Q: The target is an SprT-like family protein from an unclassified Prevotella.

Target sequence: MNKITKEDIRVRYKEYNQLYFGNQLKYCKFSVQKMSWCEGMYTYKKEKDGIIEGRIWLTNDIDWTEETLREVIIHEMIHHYVKTIDRKWGGLFGHGRLFRRQCKRLKRDYGLTIRIHSRLPRINNK

Starting antibody Fv, numbered sequentially along each chain: VH: EVQLVESGGGLVKPGGSLKLSCAASGFTFSYYWMSWVRQTPEKRLEWVATIDPGGSDTYYPDSVKGRFTISRDNAKNSLYLQMSSLRSEDTAMYYCARGGSYSSSYPVFEYWGQGTSVTVSS VL: EIVLTQSPALMAASPGEKVTITCSVSLSDDYGDIFWYQQKSETSPKPWIYGTSIPASGVPVRFSGSGSGTSYSLTISSMEAEDAATYYCQQLHDDILTFGGGTKLEIK

Here is the predicted structure of the unmutated complex.
Amino acid sequence: MNKITKEDIRVRYKEYNQLYFGNQLKYCKFSVQKMSWCEGMYTYKKEKDGIIEGRIWLTNDIDWTEETLREVIIHEMIHHYVKTIDRKWGGLFGHGRLFRRQCKRLKRDYGLTIRIHSRLPRINNK
Amino acid sequence: EVQLVESGGGLVKPGGSLKLSCAASGFTFSYYWMSWVRQTPEKRLEWVATIDPGGSDTYYPDSVKGRFTISRDNAKNSLYLQMSSLRSEDTAMYYCARGGSYSSSYPVFEYWGQGTSVTVSS
Amino acid sequence: EIVLTQSPALMAASPGEKVTITCSVSLSDDYGDIFWYQQKSETSPKPWIYGTSIPASGVPVRFSGSGSGTSYSLTISSMEAEDAATYYCQQLHDDILTFGGGTKLEIK
Repeated sequence: MNKITKEDIRVRYKEYNQLYFGNQLKYCKFSVQKMSWCEGMYTYKKEKDGIIEGRIWLTNDIDWTEETLREVIIHEMIHHYVKTIDRKWGGLFGHGRLFRRQCKRLKRDYGLTIRIHSRLPRINNK
Repeated sequence: EVQLVESGGGLVKPGGSLKLSCAASGFTFSYYWMSWVRQTPEKRLEWVATIDPGGSDTYYPDSVKGRFTISRDNAKNSLYLQMSSLRSEDTAMYYCARGGSYSSSYPVFEYWGQGTSVTVSS
Repeated sequence: EIVLTQSPALMAASPGEKVTITCSVSLSDDYGDIFWYQQKSETSPKPWIYGTSIPASGVPVRFSGSGSGTSYSLTISSMEAEDAATYYCQQLHDDILTFGGGTKLEIK
């Protein structure tokens, strides 16, 4: 169901930034669109002044729950952290050592399990 | 349809240089992680290099680090591998391979070209 | 440092036999997955199994993958002639992509 909006992401981003990232994450943009190849995605653009403008994308063809929203949003927030704080991708294909270090921290400190790859049921189109 | 066409292989002497190219079509090239993977005459598969969608981050195994440079030109839908200080151990079929898009990628080589042959011999 | 050991290197199976190919990894990762590729003569490899256990699109249901830690396997429940190929496992660990040495599977 196309139930989520970019405001739904923004509200949770702010909450999770405070709870799990010490409010360290910088400004980030949000988008919702159908993405058949992934549930969530992180992209970025580097501005001329060196500031990185990140964007978190969520698909609109999943019946999102609070639990799945939290997991996928935090997954993309880790990419944002690594790109803006560490100034790198999180390693090869984006899921290397730097990404996994954040996964380990979140598990250790908050009991959160953030999957490297997820497969959530898609809403039927018919 | 996804197509990857490699070129630039050939015979080269040890210590020499060679530049491989890969022409991509059938997808938005700038969205994808791209790689070079080689297959030796003994049929072993060896990862050679990977570059992110934007072209700024590159990754190599120790065996080629410092000798090989992966690059891309997103305006031309092209991937390159500049090889230098070539050794007999670099003799292989070199494949251009596409990974996933942005942060949504499995660490897997999803599409492969047909390869270009490189032989390093006296 | 990182080594993926496939066993056996070479085997043959008759139609209908169950086939099991193993991949042992020297370093495991809490979030590590094994990927399998199939390669037939004179062609490039194709992804076959994703994330240890998920068949790629078009892979027959007779193929399955399993494993965890340092030990993984690819199983064909009932061998078919078209399954004759070389199978490679792959791991990503600490920004290094490593392939196994391959298992050549022939039809008897």

A: Every structure and binding outcome here is a computed prediction, and none has been measured.

Q: VL D29, in CDR-L1, forms a salt bridge with target R100. Would the VL D29E mutant lose grip?

A: No, its predicted grip stays about the same, so the starting sequence remains the working design. The longer glutamate has no steady target contact, which suggests this salt bridge is dispensable.

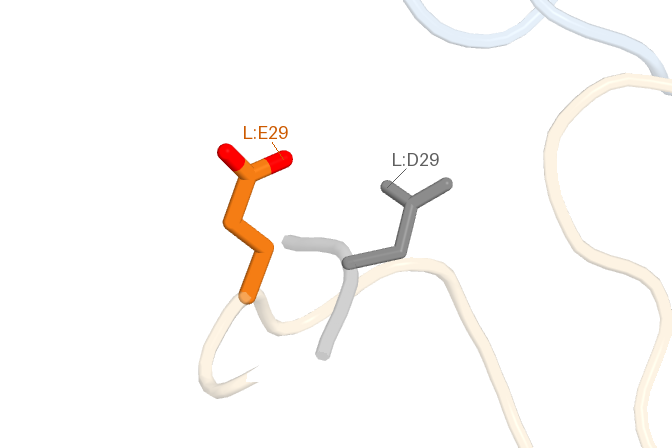
VL D29E, with the old binder overlaid on the new pose and no target residue near enough to draw; close-ups show old side chains in gray, new ones in orange and target residues in blue. Dashes in these pictures mark polar contacts in a single prediction; the description keeps to bonds found in a majority of the models.

Q: VH S104, in CDR-H3, rests against target C38. Does VH S104Y sacrifice binding strength?

A: No, predicted strength is roughly preserved, and serine stays. The tyrosine reaches target W37 as well as C38, but the extra aromatic contact brings no clear benefit.

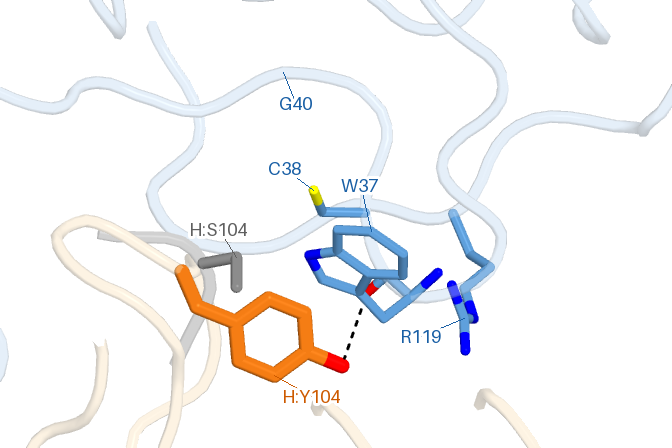
VH S104Y with target W37, C38, G40 and R119.

Q: VL L92, in CDR-L3, lies against the target's own L92. Does VL L92Y bind more tightly than the working design?

A: No, modelled binding is essentially unchanged, and the swap is dropped. Tyrosine meets the same target leucine, so either large side chain can probably cover it.

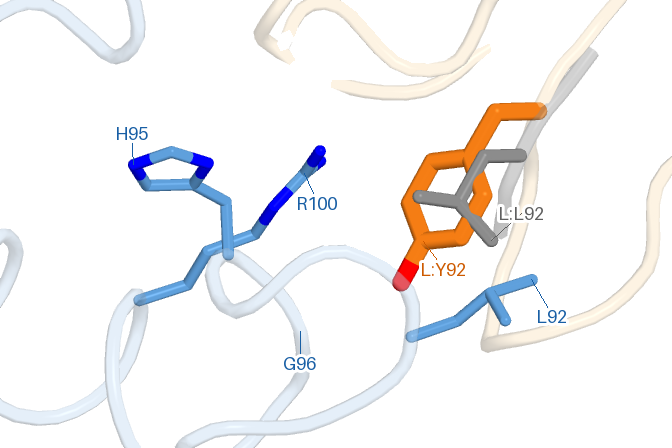
VL L92Y with target L92, H95, G96 and R100.

Q: VH Y32, in CDR-H1, has no steady target contact. How does VH Y32F alter the interaction?

A: The predicted interaction is enhanced, and this mutant becomes the working design. VH F32 and its neighbor Y31 now both sit against target W37, while VL D94 gains a salt bridge to target R97. Without its hydroxyl, the ring may settle more easily beside the tryptophan.

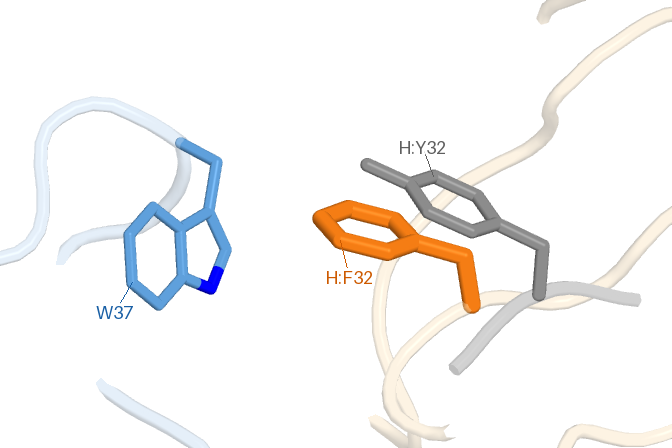
VH Y32F with target W37.

Q: VH S105, in CDR-H3, only grazes target H95 and H117, and VL D94, in CDR-L3, pairs with target R97. Is binding diminished with VH S105D and VL D94S together?

A: No, computed binding is about level, and neither swap is kept. VH D105 makes a backbone hydrogen bond to target H117, while VL S94 has no steady contact. A gain may offset a loss, or both may matter little.

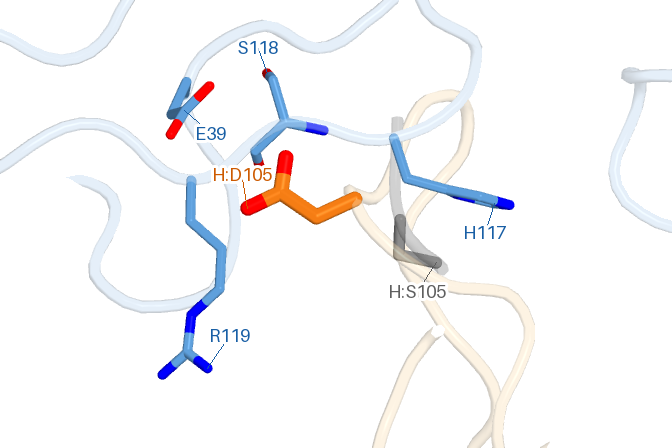
VH S105D with target E39, H117, S118 and R119.

Q: VH Y106, in CDR-H3, leans on target H117. Might VH Y106F be expected to bind more poorly?

A: No, similar binding is expected, and tyrosine stays. Phenylalanine only brushes target H117 and R119, suggesting that neither the hydroxyl nor snug contact here is essential.

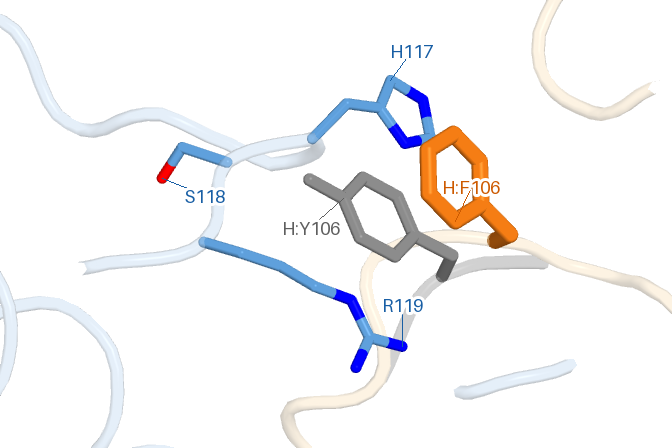
VH Y106F with target H117, S118 and R119.

Q: VH S101, in CDR-H3, has faint contact with target W37, C38 and M41. Would VH S101R loosen the grip?

A: No, the modelled grip is much the same, so the swap is set aside. Arginine lies against target W37, but VH Y31 and F32 lose that residue, and VH Y102 loses target Y42. Meanwhile VH T50 and S105 gain contact with target F93, and VH S104 with target C38. It looks like an even trade.

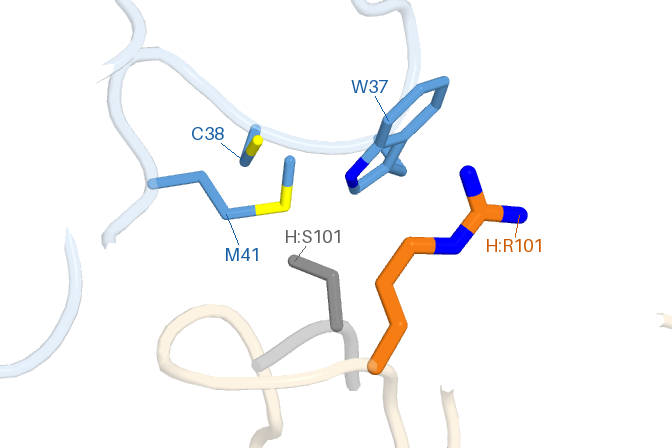
VH S101R with target W37, C38 and M41.

Q: VH G54, in CDR-H2, makes no lasting contact with the target. Does VH G54N cost binding strength?

A: No, predicted strength improves, and N54 joins F32 in the working design. The asparagine rests against target Y44 and hydrogen-bonds to both its backbone and its side chain. An amide can donate and accept hydrogen bonds, which probably lets it engage a strand that glycine could not reach.

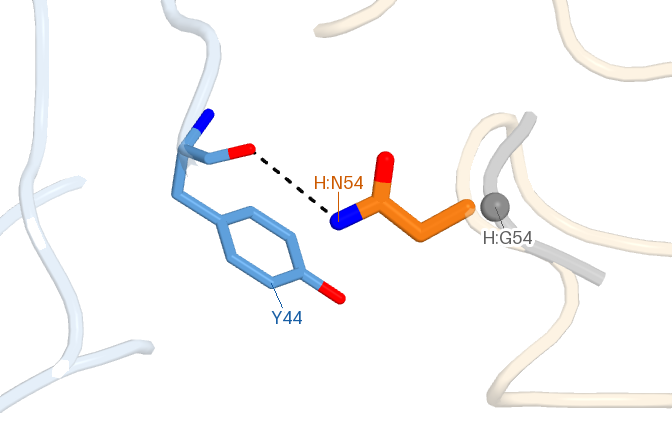
VH G54N with target Y44.

Q: VL D30, in CDR-L1, forms a salt bridge with target K104, and VL L92 still meets target L92. Does combining VL D30S and VL L92S give tighter binding?

A: No, predicted binding is weaker, and both swaps are dropped. VL S30 has no steady contact, and VL S92 hardly reaches the target leucine. VL D95 also loses its packing against target G91 and L92, and VH S104 loses a hydrogen bond to the target G40 backbone. Poorer coverage of the leucine is a plausible cause, as is the lost charge pair, but this mutant cannot separate them.

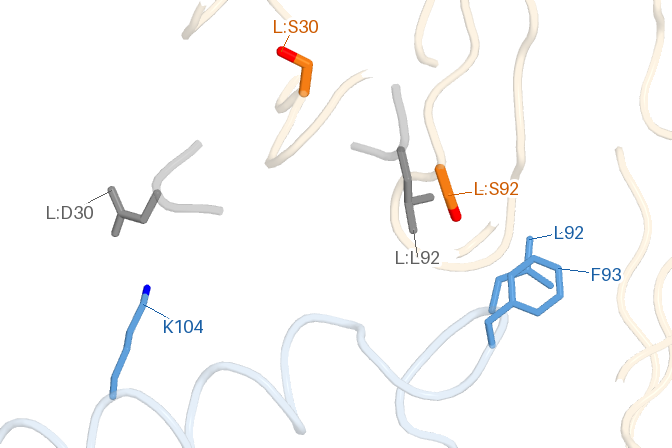
VL L92S and VL D30S with target L92, F93 and K104.

Q: In the working design, VH S104 hydrogen-bonds to the target G40 backbone and touches target H75. What does VH S104G do to the interaction?

A: It leaves the predicted interaction about level, and serine is retained. Glycine only skims target E39, I116, H117 and S118, so the serine's contacts appear expendable.

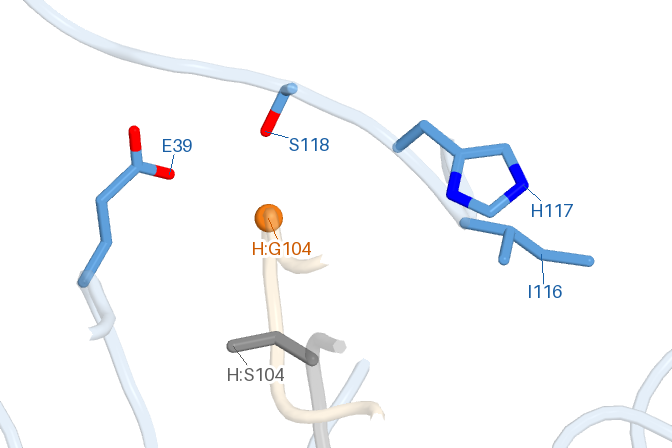
VH S104G, with the old binder overlaid on the new pose, beside target E39, I116, H117 and S118.

Q: VH S101 now lightly brushes target W37 and C38. Is binding diminished in VH S101G?

A: No, computed binding is essentially undiminished, and the working design stands. Glycine grazes target H95, and VH Y102 loses contact with target M41. Since serine, arginine and glycine fare alike, this side chain probably contributes little.

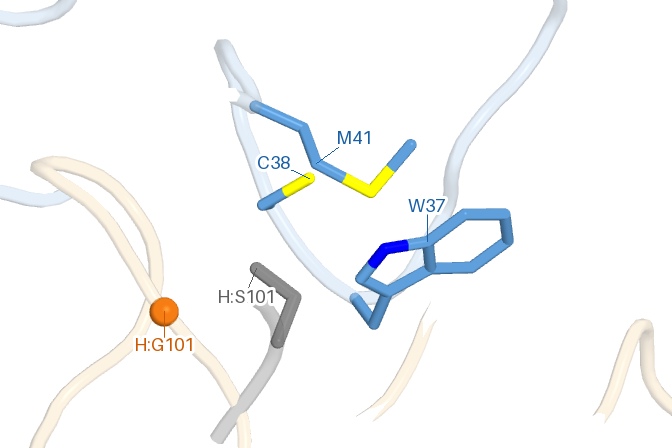
VH S101G with target W37, C38 and M41.

Q: VH D57, in CDR-H2, forms a salt bridge with target K83. Might VH D57W bind more poorly?

A: No, binding is predicted to be similar, and aspartate stays. Tryptophan gives up the salt bridge and lies against target K88 and W89, while VH Y59 loses its hydrogen bond to the target G91 backbone. The new packing may just compensate for the lost polar contacts.

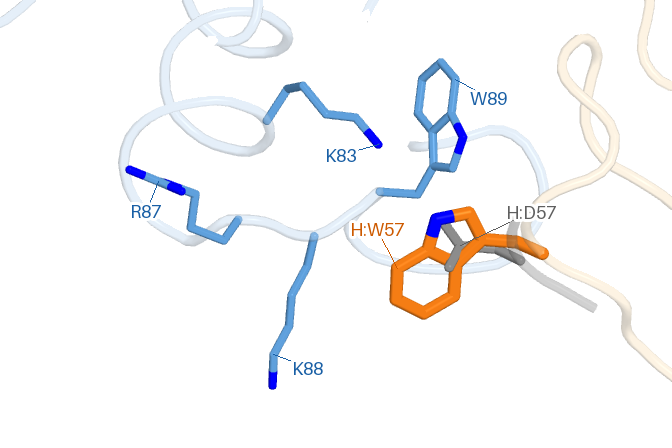
VH D57W with target K83, R87, K88 and W89.

Q: VH S103, in CDR-H3, hydrogen-bonds to target E76 and the Y42 backbone, and touches target H79. Would VH S103R lose grip?

A: Yes, its predicted grip loosens, so serine stays. Arginine makes a salt bridge with target E71, contacts V72, and hydrogen-bonds to H75, S118 and the R115 backbone. However, it sits near the positive charge of target R115, and the bonds from VH S104 to target G40 and from VL D30 to target K104 disappear. It is probably too long for the serine's niche, and its new contacts do not make up for the disruption.

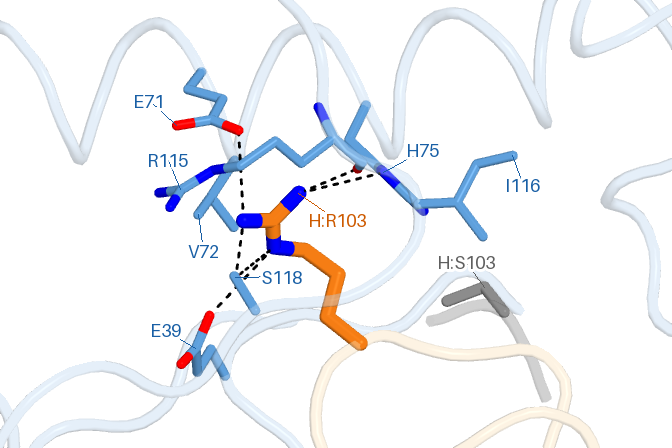
VH S103R, with the old binder overlaid on the new pose, beside target E39, E71, V72, H75, R115, I116 and S118.

Q: VH D57 still pairs with target K83, and VH S104 with target G40 and H75. Do VH D57E and VH S104G together sacrifice strength?

A: No, predicted strength improves greatly, and both enter the working design. VH E57 keeps the bridge to target K83, rests against W89 and hydrogen-bonds to the G90 backbone. VH Y59 also gains contact with target W89, and VH G104 and S105 both make backbone hydrogen bonds to target H117. The gain comes despite VL D30 losing target K104 and VL L97 losing target L92 and F93.

Glutamate's reach and glycine's flexibility may let both loops settle better. S104G alone made no clear difference and D57E has no mutant of its own, so the gain could come from the glutamate or require the pair.

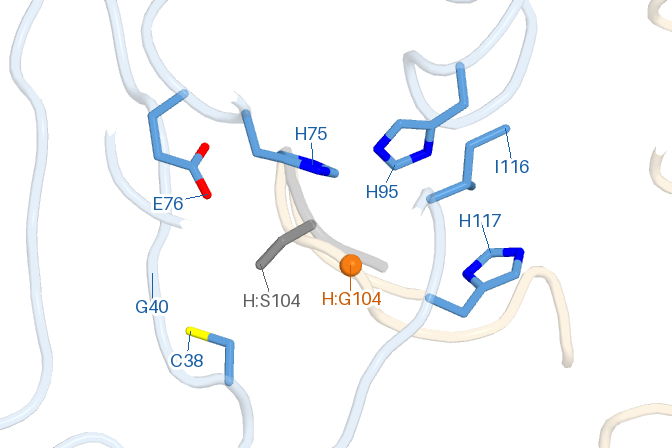
VH S104G with target C38, G40, H75, E76, H95, I116 and H117.

Q: VL D33, in CDR-L1, makes only glancing contact with target H117. Does VL D33E bind more tightly?

A: No, modelled binding is essentially unchanged, and aspartate stays. Glutamate is just as marginal against target H117, so its extra length seems to buy nothing.

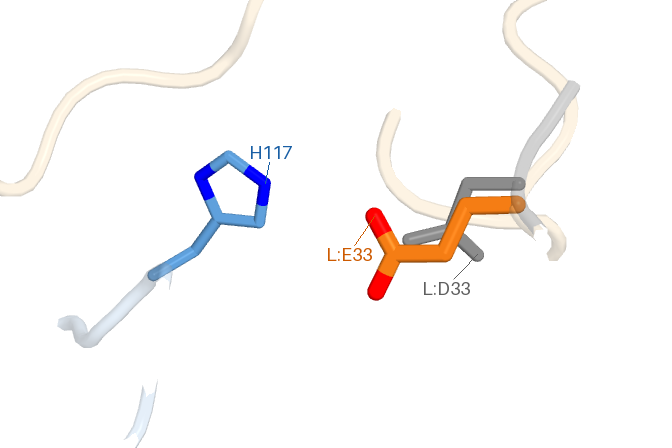
VL D33E with target H117.

Q: Which design comes out best overall?

A: The one carrying VH Y32F, G54N, D57E and S104G. It is predicted to bind far better than the start, with a confidently modelled interface.

Its sequence is: VH: EVQLVESGGGLVKPGGSLKLSCAASGFTFSYFWMSWVRQTPEKRLEWVATIDPNGSETYYPDSVKGRFTISRDNAKNSLYLQMSSLRSEDTAMYYCARGGSYSGSYPVFEYWGQGTSVTVSS VL: EIVLTQSPALMAASPGEKVTITCSVSLSDDYGDIFWYQQKSETSPKPWIYGTSIPASGVPVRFSGSGSGTSYSLTISSMEAEDAATYYCQQLHDDILTFGGGTKLEIK

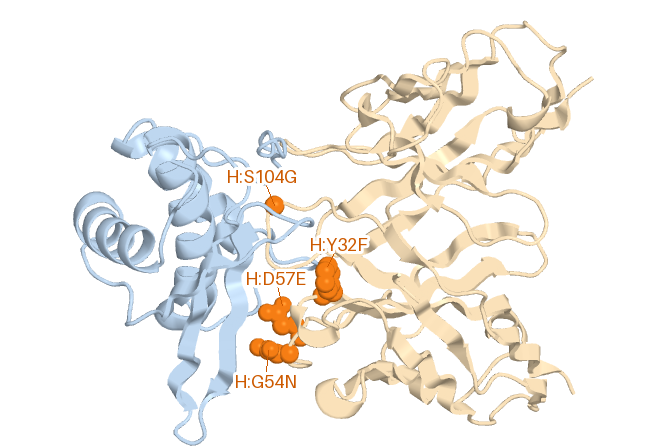
The final complex, with the target in pale blue, the binder in pale orange and side chains that differ from the start as orange spheres.

Q: What does this target want from a binder?

A: The predictions favor close coverage of the target loop from W89 to F93. Target L92 is surrounded by VH W33, W47, T50 and Y59 and VL L92 and D95, while VH W33 and P107 meet target F93. Most of these positions were never varied, so their importance is inferred from contacts. Leucine or tyrosine serves at VL 92.

Around that core, the predictions favor phenylalanine at VH 32 against target W37, asparagine at VH 54 bonding to target Y44, and glutamate at VH 57, by target K83 and W89, combined with glycine at VH 104. In that design, VH Y102 lies along target Y42 and Y44, and the CDR-H3 backbone bonds to target H95 and H117.

They favor keeping serine at VH 103 over arginine, and avoiding the paired serines at VL 30 and 92. Added bulk at VH 101 or 104 and longer acids at VL 29 or 33 bring no predicted benefit.